Engineer: The target is the RNA polymerase sigma-H factor of Pseudomonas aeruginosa: MLTQEQDQQLVERVQRGDKRAFDLLVLKYQHKILGLIVRFVHDAQEAQDVAQEAFIKAYRALGNFRGDSAFYTWLYRIAINTAKNHLVARGRRPPDSDVTAEDAEFFEGDHALKDIESPERAMLRDEIEATVHQTIQQLPEDLRTALTLREFEGLSYEDIATVMQCPVGTVRSRIFRAREAIDKALQPLLREA

The starting minibinder is: MSRREIRREIARLIRQLMRVFWQISVIRRLGGGSPPARREIRELKRVADELIERIRALIRALQ

Predicted starting complex, target first:
Amino acid sequence: MLTQEQDQQLVERVQRGDKRAFDLLVLKYQHKILGLIVRFVHDAQEAQDVAQEAFIKAYRALGNFRGDSAFYTWLYRIAINTAKNHLVARGRRPPDSDVTAEDAEFFEGDHALKDIESPERAMLRDEIEATVHQTIQQLPEDLRTALTLREFEGLSYEDIATVMQCPVGTVRSRIFRAREAIDKALQPLLREA
Amino acid sequence: MSRREIRREIARLIRQLMRVFWQISVIRRLGGGSPPARREIRELKRVADELIERIRALIRALQ
């Protein structure tokens, strides 16, 4: 059974008053929604609170869902909007904490454990990782959102267009420009000296 | 492989690498530093190293 058809059956049950069907949708999507939201708010506790708010909003709004898009694209839109509204209410940008003190710890720990790798190889991996995150963080919001939905959440271009409420051609352009920025930032690190 | 095919494969591998780093980032933020989370990150770093090696080999083939 296709994921969209399974979701639609559960949605219809919720619309008829079956609260347990919504619990199944939460179980199916809670991990994905939390992973998405933590990219916007960064703090794990805040991300959990925002995810809970998003599911509450989704439950209350589900009676208005008409099935003209897949349930998950409708849900992702609610989640992104909830996260953005949370950031506005907080009155500032998310903390720049994607690269933490734990990242430095991984340099040393990985070399000691399973594979004998050159320190140069591990340093290169970590530098590339940092560059990817920094480049994504510096993208204009619309490019970052489109890239996140495409590469990390696996949505089709049409689904992204539904979530972002823009033409599919705009989605293609945003993803192209986002990928181009990342490719350009990574080129010097991936070339041999 | 043609040069166009090589460039397409490099782009595909870069997208896979980004997803691996994304997974690591999520585990760091949500996993609380637990032993299972640390093990998962180590495995993902191994996958990232393999992807980087493959990408660099393809870049050399273009030079």

Analyst: All structures and outcomes here are computed predictions, not measurements.

Engineer: The first step puts arginine in place of binder Lys45, which lies against the target's like-charged Arg125. Which version binds more tightly?

Analyst: Neither; they are predicted to be equivalent. Arginine gains a salt bridge to target Asp110 but remains beside Arg125, so the repulsion probably persists. Lys45 stays.

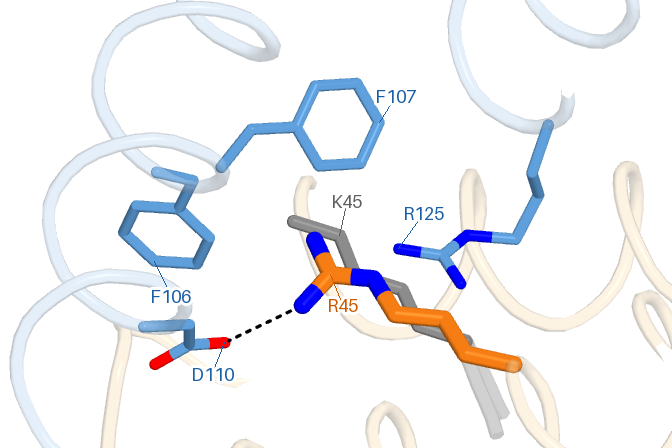
Arginine in place of Lys45 near target Asp110 and Arg125, with the old side chain gray, the new one orange and target residues blue. The close-ups each come from a single predicted structure, whose polar contacts are dashed; the text goes by what most predictions agree on, which may be fewer bonds.

Engineer: Is serine in place of Arg60, which pairs with target Glu192, better, worse or the same?

Analyst: The same, as modelled. Serine makes no lasting contact, suggesting that this salt bridge to the target's tail adds little. Arg60 stays.

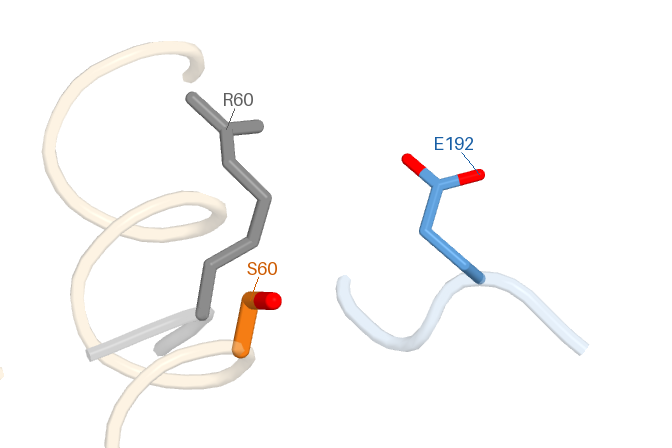
Serine in place of Arg60, with target Glu192.

Engineer: Take isoleucine in place of Met18, leucine in place of Trp22 and methionine in place of Leu30. On the target, Met18 touches Leu147, Phe152 and Ile182; Trp22 touches Arg39 and Phe152; Leu30 touches Leu34. How does binding shift?

Analyst: Predicted binding doesn't shift. Ile18 meets target Val132 and Ile182, Leu22 keeps only Phe152, and Met30 keeps Leu34. All remain hydrophobic, which may explain the tolerance. None is carried forward.

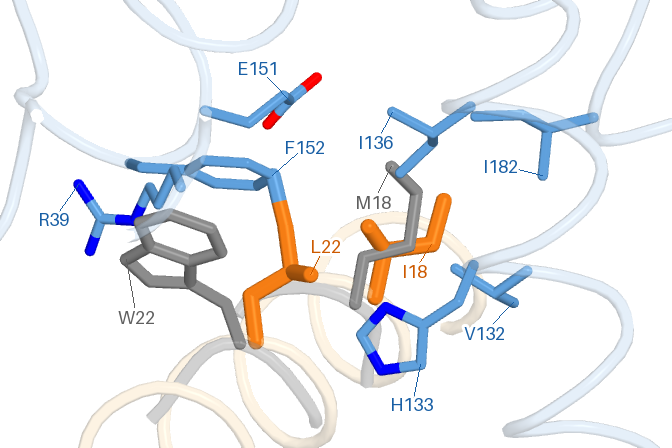
Isoleucine in place of Met18 and leucine in place of Trp22, with target Arg39, Val132, Phe152 and Ile182.

Engineer: Does proline in place of Glu53, which pairs with target Arg121, strengthen or weaken binding?

Analyst: Neither, in the prediction. The salt bridge goes, while binder Leu30 picks up target Val38. That bridge seems dispensable, although proline generally strains a helix. Glu53 stays.

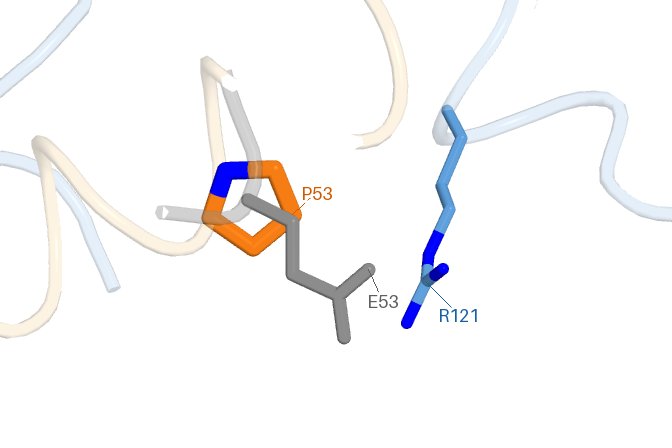
Proline in place of Glu53, with target Arg121.

Engineer: Does aspartate in place of that same Glu53 do anything?

Analyst: Not really; it is computed to be neutral. The shorter acid still reaches target Arg121, and the working design is unchanged.

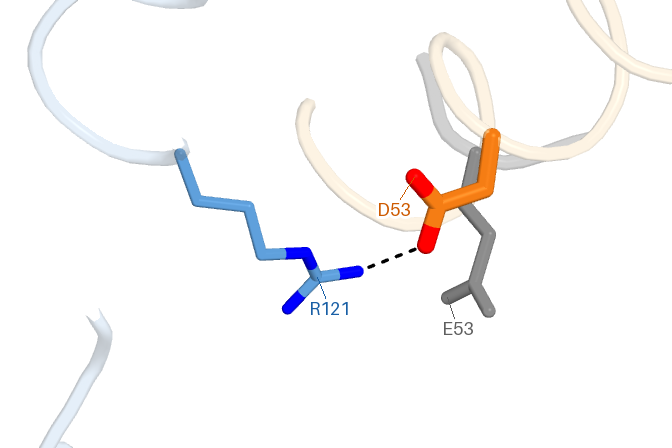
Aspartate in place of Glu53, with target Arg121.

Engineer: Evaluate valine alone in place of Met18, which rests on target Leu147, Phe152 and Ile182.

Analyst: It is predicted to outperform the working design, and Val18 is carried forward. Valine sits against target Val132 and Phe152, while binder Arg19 and Arg29 gain hydrogen bonds to the backbone of target Glu151 and Val38, respectively. A compact side chain may let the first helix settle better on this hydrophobic patch.

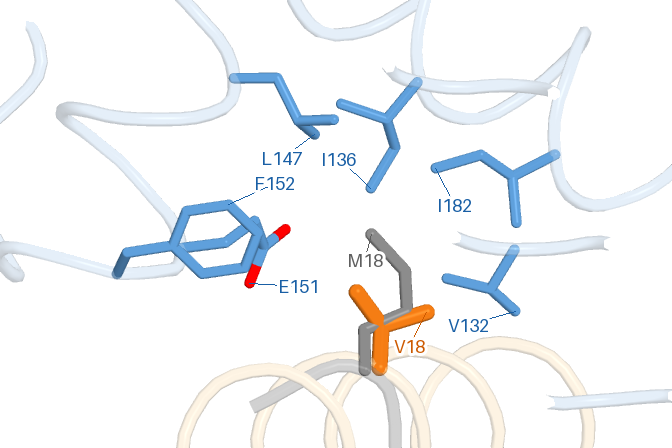
Valine in place of Met18, with target Val132, Leu147, Phe152 and Ile182.

Engineer: Next come lysine in place of Arg19, glutamine in place of Arg38 and valine in place of Asp49. Arg19 and Asp49 form salt bridges with target Glu151 and Arg125, respectively; Arg38 has no regular partner. Which design binds more tightly?

Analyst: The working design does, by prediction, so it stands. Lys19 only grazes Glu151, Gln38 stays free, and Val49 lies against target Glu117, Arg121 and Arg125. Losing both salt bridges is a plausible cause, but no single mutation can be blamed.

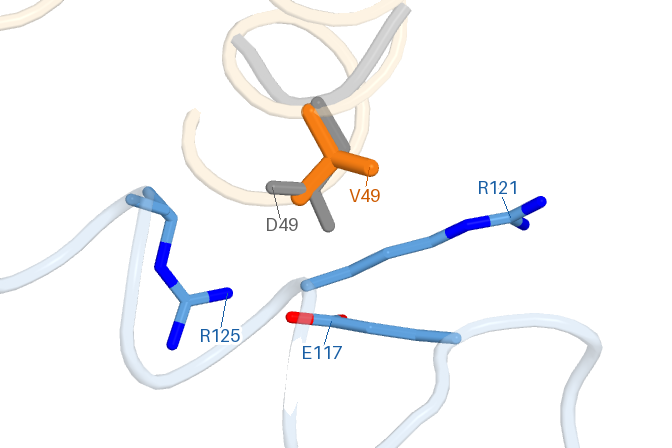
Valine in place of Asp49, with target Glu117, Arg121 and Arg125.

Engineer: Is leucine in place of Arg42, which has no stable contact in the working design, better, worse or the same?

Analyst: Worse, as modelled, so Arg42 stays. Leucine brushes target Asp115, and binder Arg19 loses its backbone hydrogen bond to Glu151. The local contacts don't explain the decline.

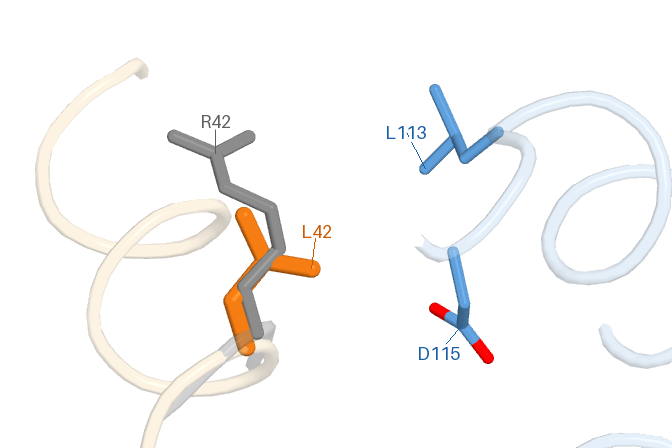
Leucine in place of Arg42, with target Leu113 and Asp115.

Engineer: With Val18 present, how does binding shift with arginine in place of Lys45, still beside target Arg125?

Analyst: Again, no shift is predicted. Arginine keeps the like-charge contact, this time without a bridge to target Asp110. The two bases seem interchangeable, and Lys45 stays.

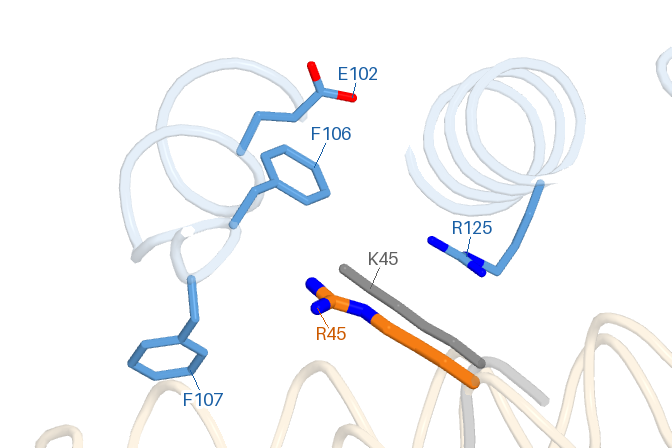
Arginine in place of Lys45, with target Phe106, Phe107 and Arg125.

Engineer: Asp49 touches target Arg121 and pairs with Arg125. Does tyrosine in place of Asp49 strengthen or weaken binding?

Analyst: It is predicted to weaken it, so Asp49 stays. Tyrosine touches target Ile116, Glu117 and Arg121 and hydrogen-bonds to the Ile116 backbone, but gives up Arg125. Binder Phe21 also loses target Val132, and binder Arg56 nears the like-charged Arg121. The new contacts apparently cannot replace an acid between two arginines.

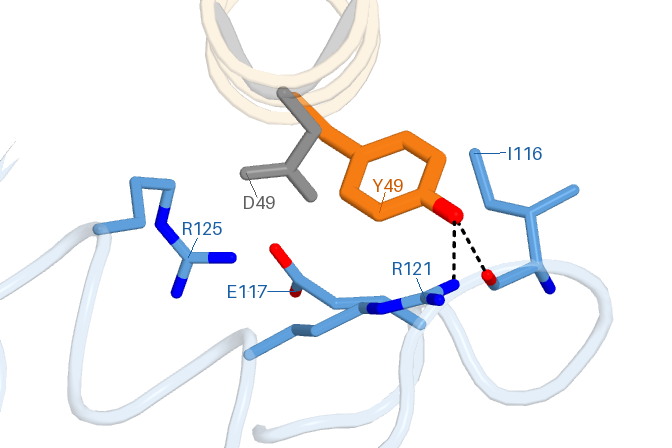
Tyrosine in place of Asp49, with target Ile116, Glu117, Arg121 and Arg125.

Engineer: Does phenylalanine in place of Leu30, which touches target Leu34, do anything?

Analyst: Not really; predicted binding holds. The ring adds target Val38, but binder Arg29 loses its hydrogen bond to that residue's backbone, perhaps an even trade. Leu30 stays.

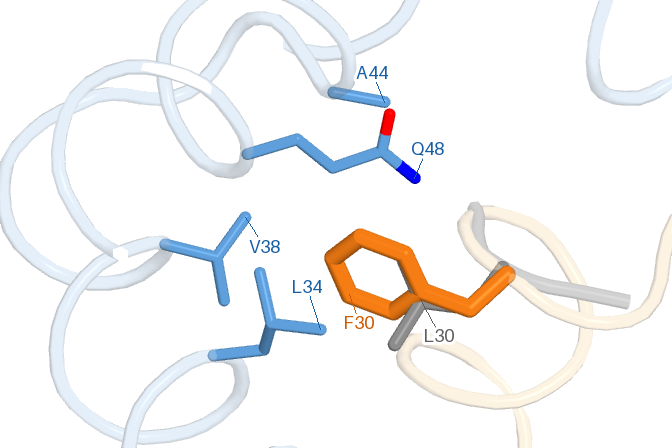
Phenylalanine in place of Leu30, with target Leu34 and Val38.

Engineer: Evaluate asparagine in place of Arg19, glycine in place of Asp49 and glutamine in place of Arg56. The first two pair with target Glu151 and Arg125, and Arg56 lies across target Leu124 and Leu190.

Analyst: The variant is expected to underperform and is dropped. Asn19 keeps a backbone hydrogen bond to Glu151 but no salt bridge, Gly49 loses contact, and Gln56 hardly reaches either leucine. Any of these losses could contribute, as could glycine loosening the helix.

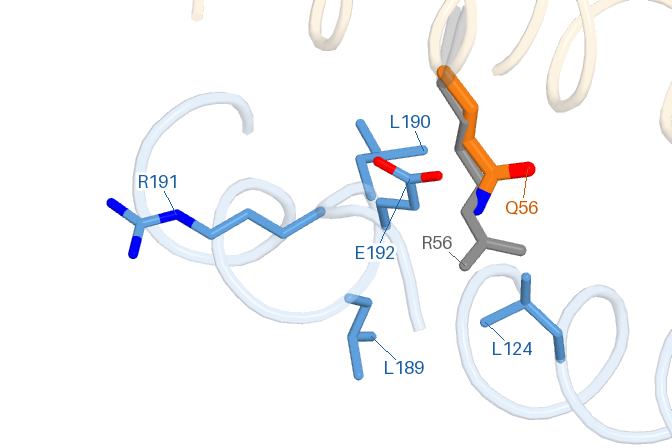
Glutamine in place of Arg56, with target Leu124 and Leu190.

Engineer: Consider aspartate in place of Ile52, which nestles against target Arg125 and Ile128. Which version binds more tightly?

Analyst: The working design, by a large predicted margin. Aspartate loses Ile128, the binder shifts position, and its Ala48 and Asp49 no longer rest on Arg125. This site probably needs hydrophobic bulk, even with a positive charge nearby. Ile52 stays.

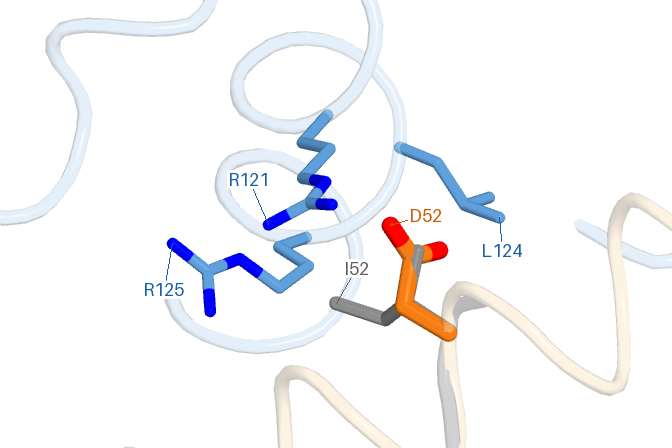
Aspartate in place of Ile52, with the old binder overlaid on the new pose near target Arg121, Leu124 and Arg125.

Engineer: Is glutamine in place of Arg15, which lies against the target's like-charged Arg179, better, worse or the same?

Analyst: The same, by prediction. Glutamine still touches Arg179, and binder Val18 gains target Ile182. Removing this repulsion seems insufficient by itself, and Arg15 stays.

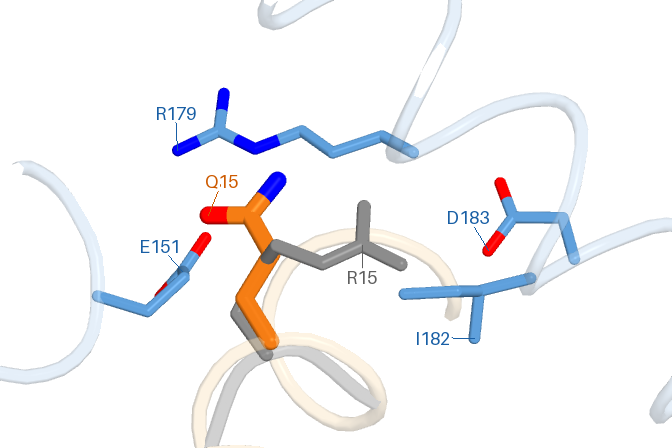
Glutamine in place of Arg15, with target Glu151, Arg179 and Ile182.

Engineer: Now take alanine in place of Arg29, glutamate in place of Lys45 and glutamate in place of Arg46. Arg29 hydrogen-bonds to target Val38 and His42, Lys45 adjoins target Arg125, and Arg46 has no steady partner. How does binding shift?

Analyst: Predicted binding shifts downward, and the set is dropped. Glu45 gains a salt bridge with Arg125 and Glu46 stays free, but Ala29 makes only glancing contacts and the binder moves. Losing Arg29's hydrogen bonds may outweigh the new bridge, though the effects aren't separated.

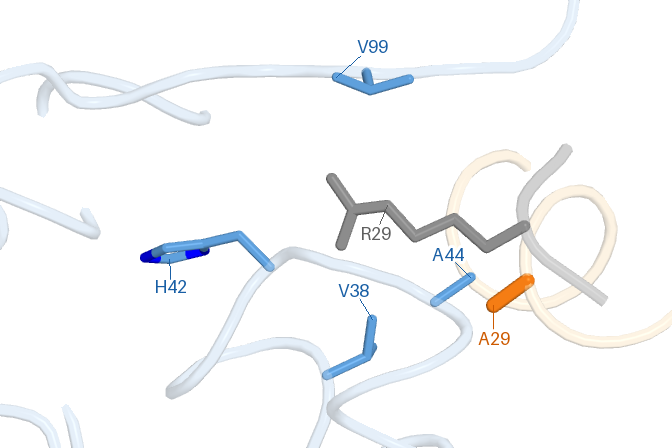
Alanine in place of Arg29, with target Val38, His42 and Ala44.

Engineer: Consider glutamate in place of Ala11, methionine in place of Arg15 and aspartate in place of Trp22. Ala11 has no regular contact, Arg15 adjoins target Arg179, and Trp22 touches target Arg39 and Phe152. Does this strengthen or weaken binding?

Analyst: It is predicted to strengthen it, and all three are carried forward. Glu11 skims target Asp183, Met15 lies against Glu151 and Arg179, and Asp22 forms a salt bridge with Arg39 while keeping Phe152. Binder Arg19 trades its backbone hydrogen bond for close contact with Glu151. Better charge matching may be responsible, but no mutation earns the credit alone.

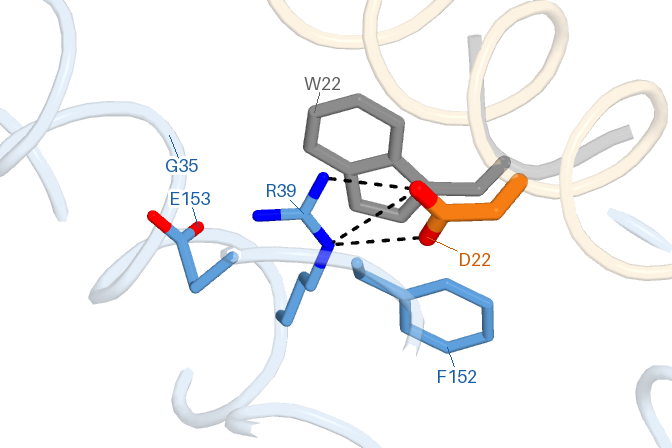
Aspartate in place of Trp22, with target Arg39 and Phe152.

Engineer: Which design is best overall?

Analyst: The one with Glu11, Met15, Val18 and Asp22, predicted to bind better than the start: MSRREIRREIERLIMQLVRVFDQISVIRRLGGGSPPARREIRELKRVADELIERIRALIRALQ

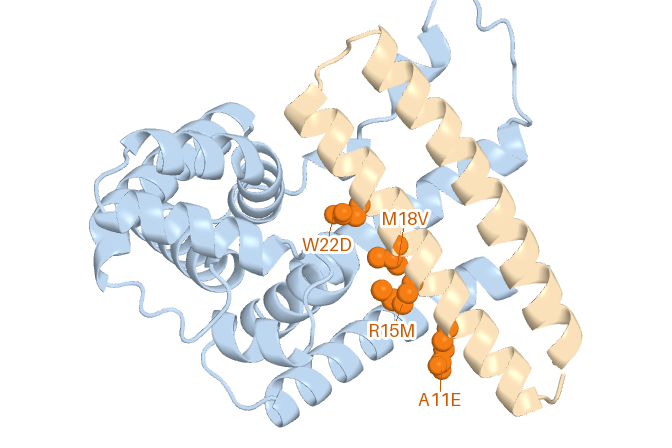
The final complex, with the target pale blue, the binder pale orange and side chains that differ from the start as orange spheres.

Engineer: What does this target want from a binder?

Analyst: The predictions favor a hydrophobic center: compact Val18 against target Val132 and Phe152, and Ile52 against Ile128. Binder Phe21 also meets Ile128, and Ile14, Ile55 and Ile59 cover target Leu190, though these are untested.

Around that center, they favor an acid at binder position 49 for target Arg125. Evidence from combined mutations also supports Arg19 for target Glu151, Arg29 for Val38 and His42, Arg56 along Leu124 and Leu190, Asp22 for Arg39, and Met15 beside Arg179. Binder positions 53 and 60 look tolerant, as do hydrophobic swaps at 30. Avoid leucine at 42, losing the acid at 49 and, above all, an acid at 52.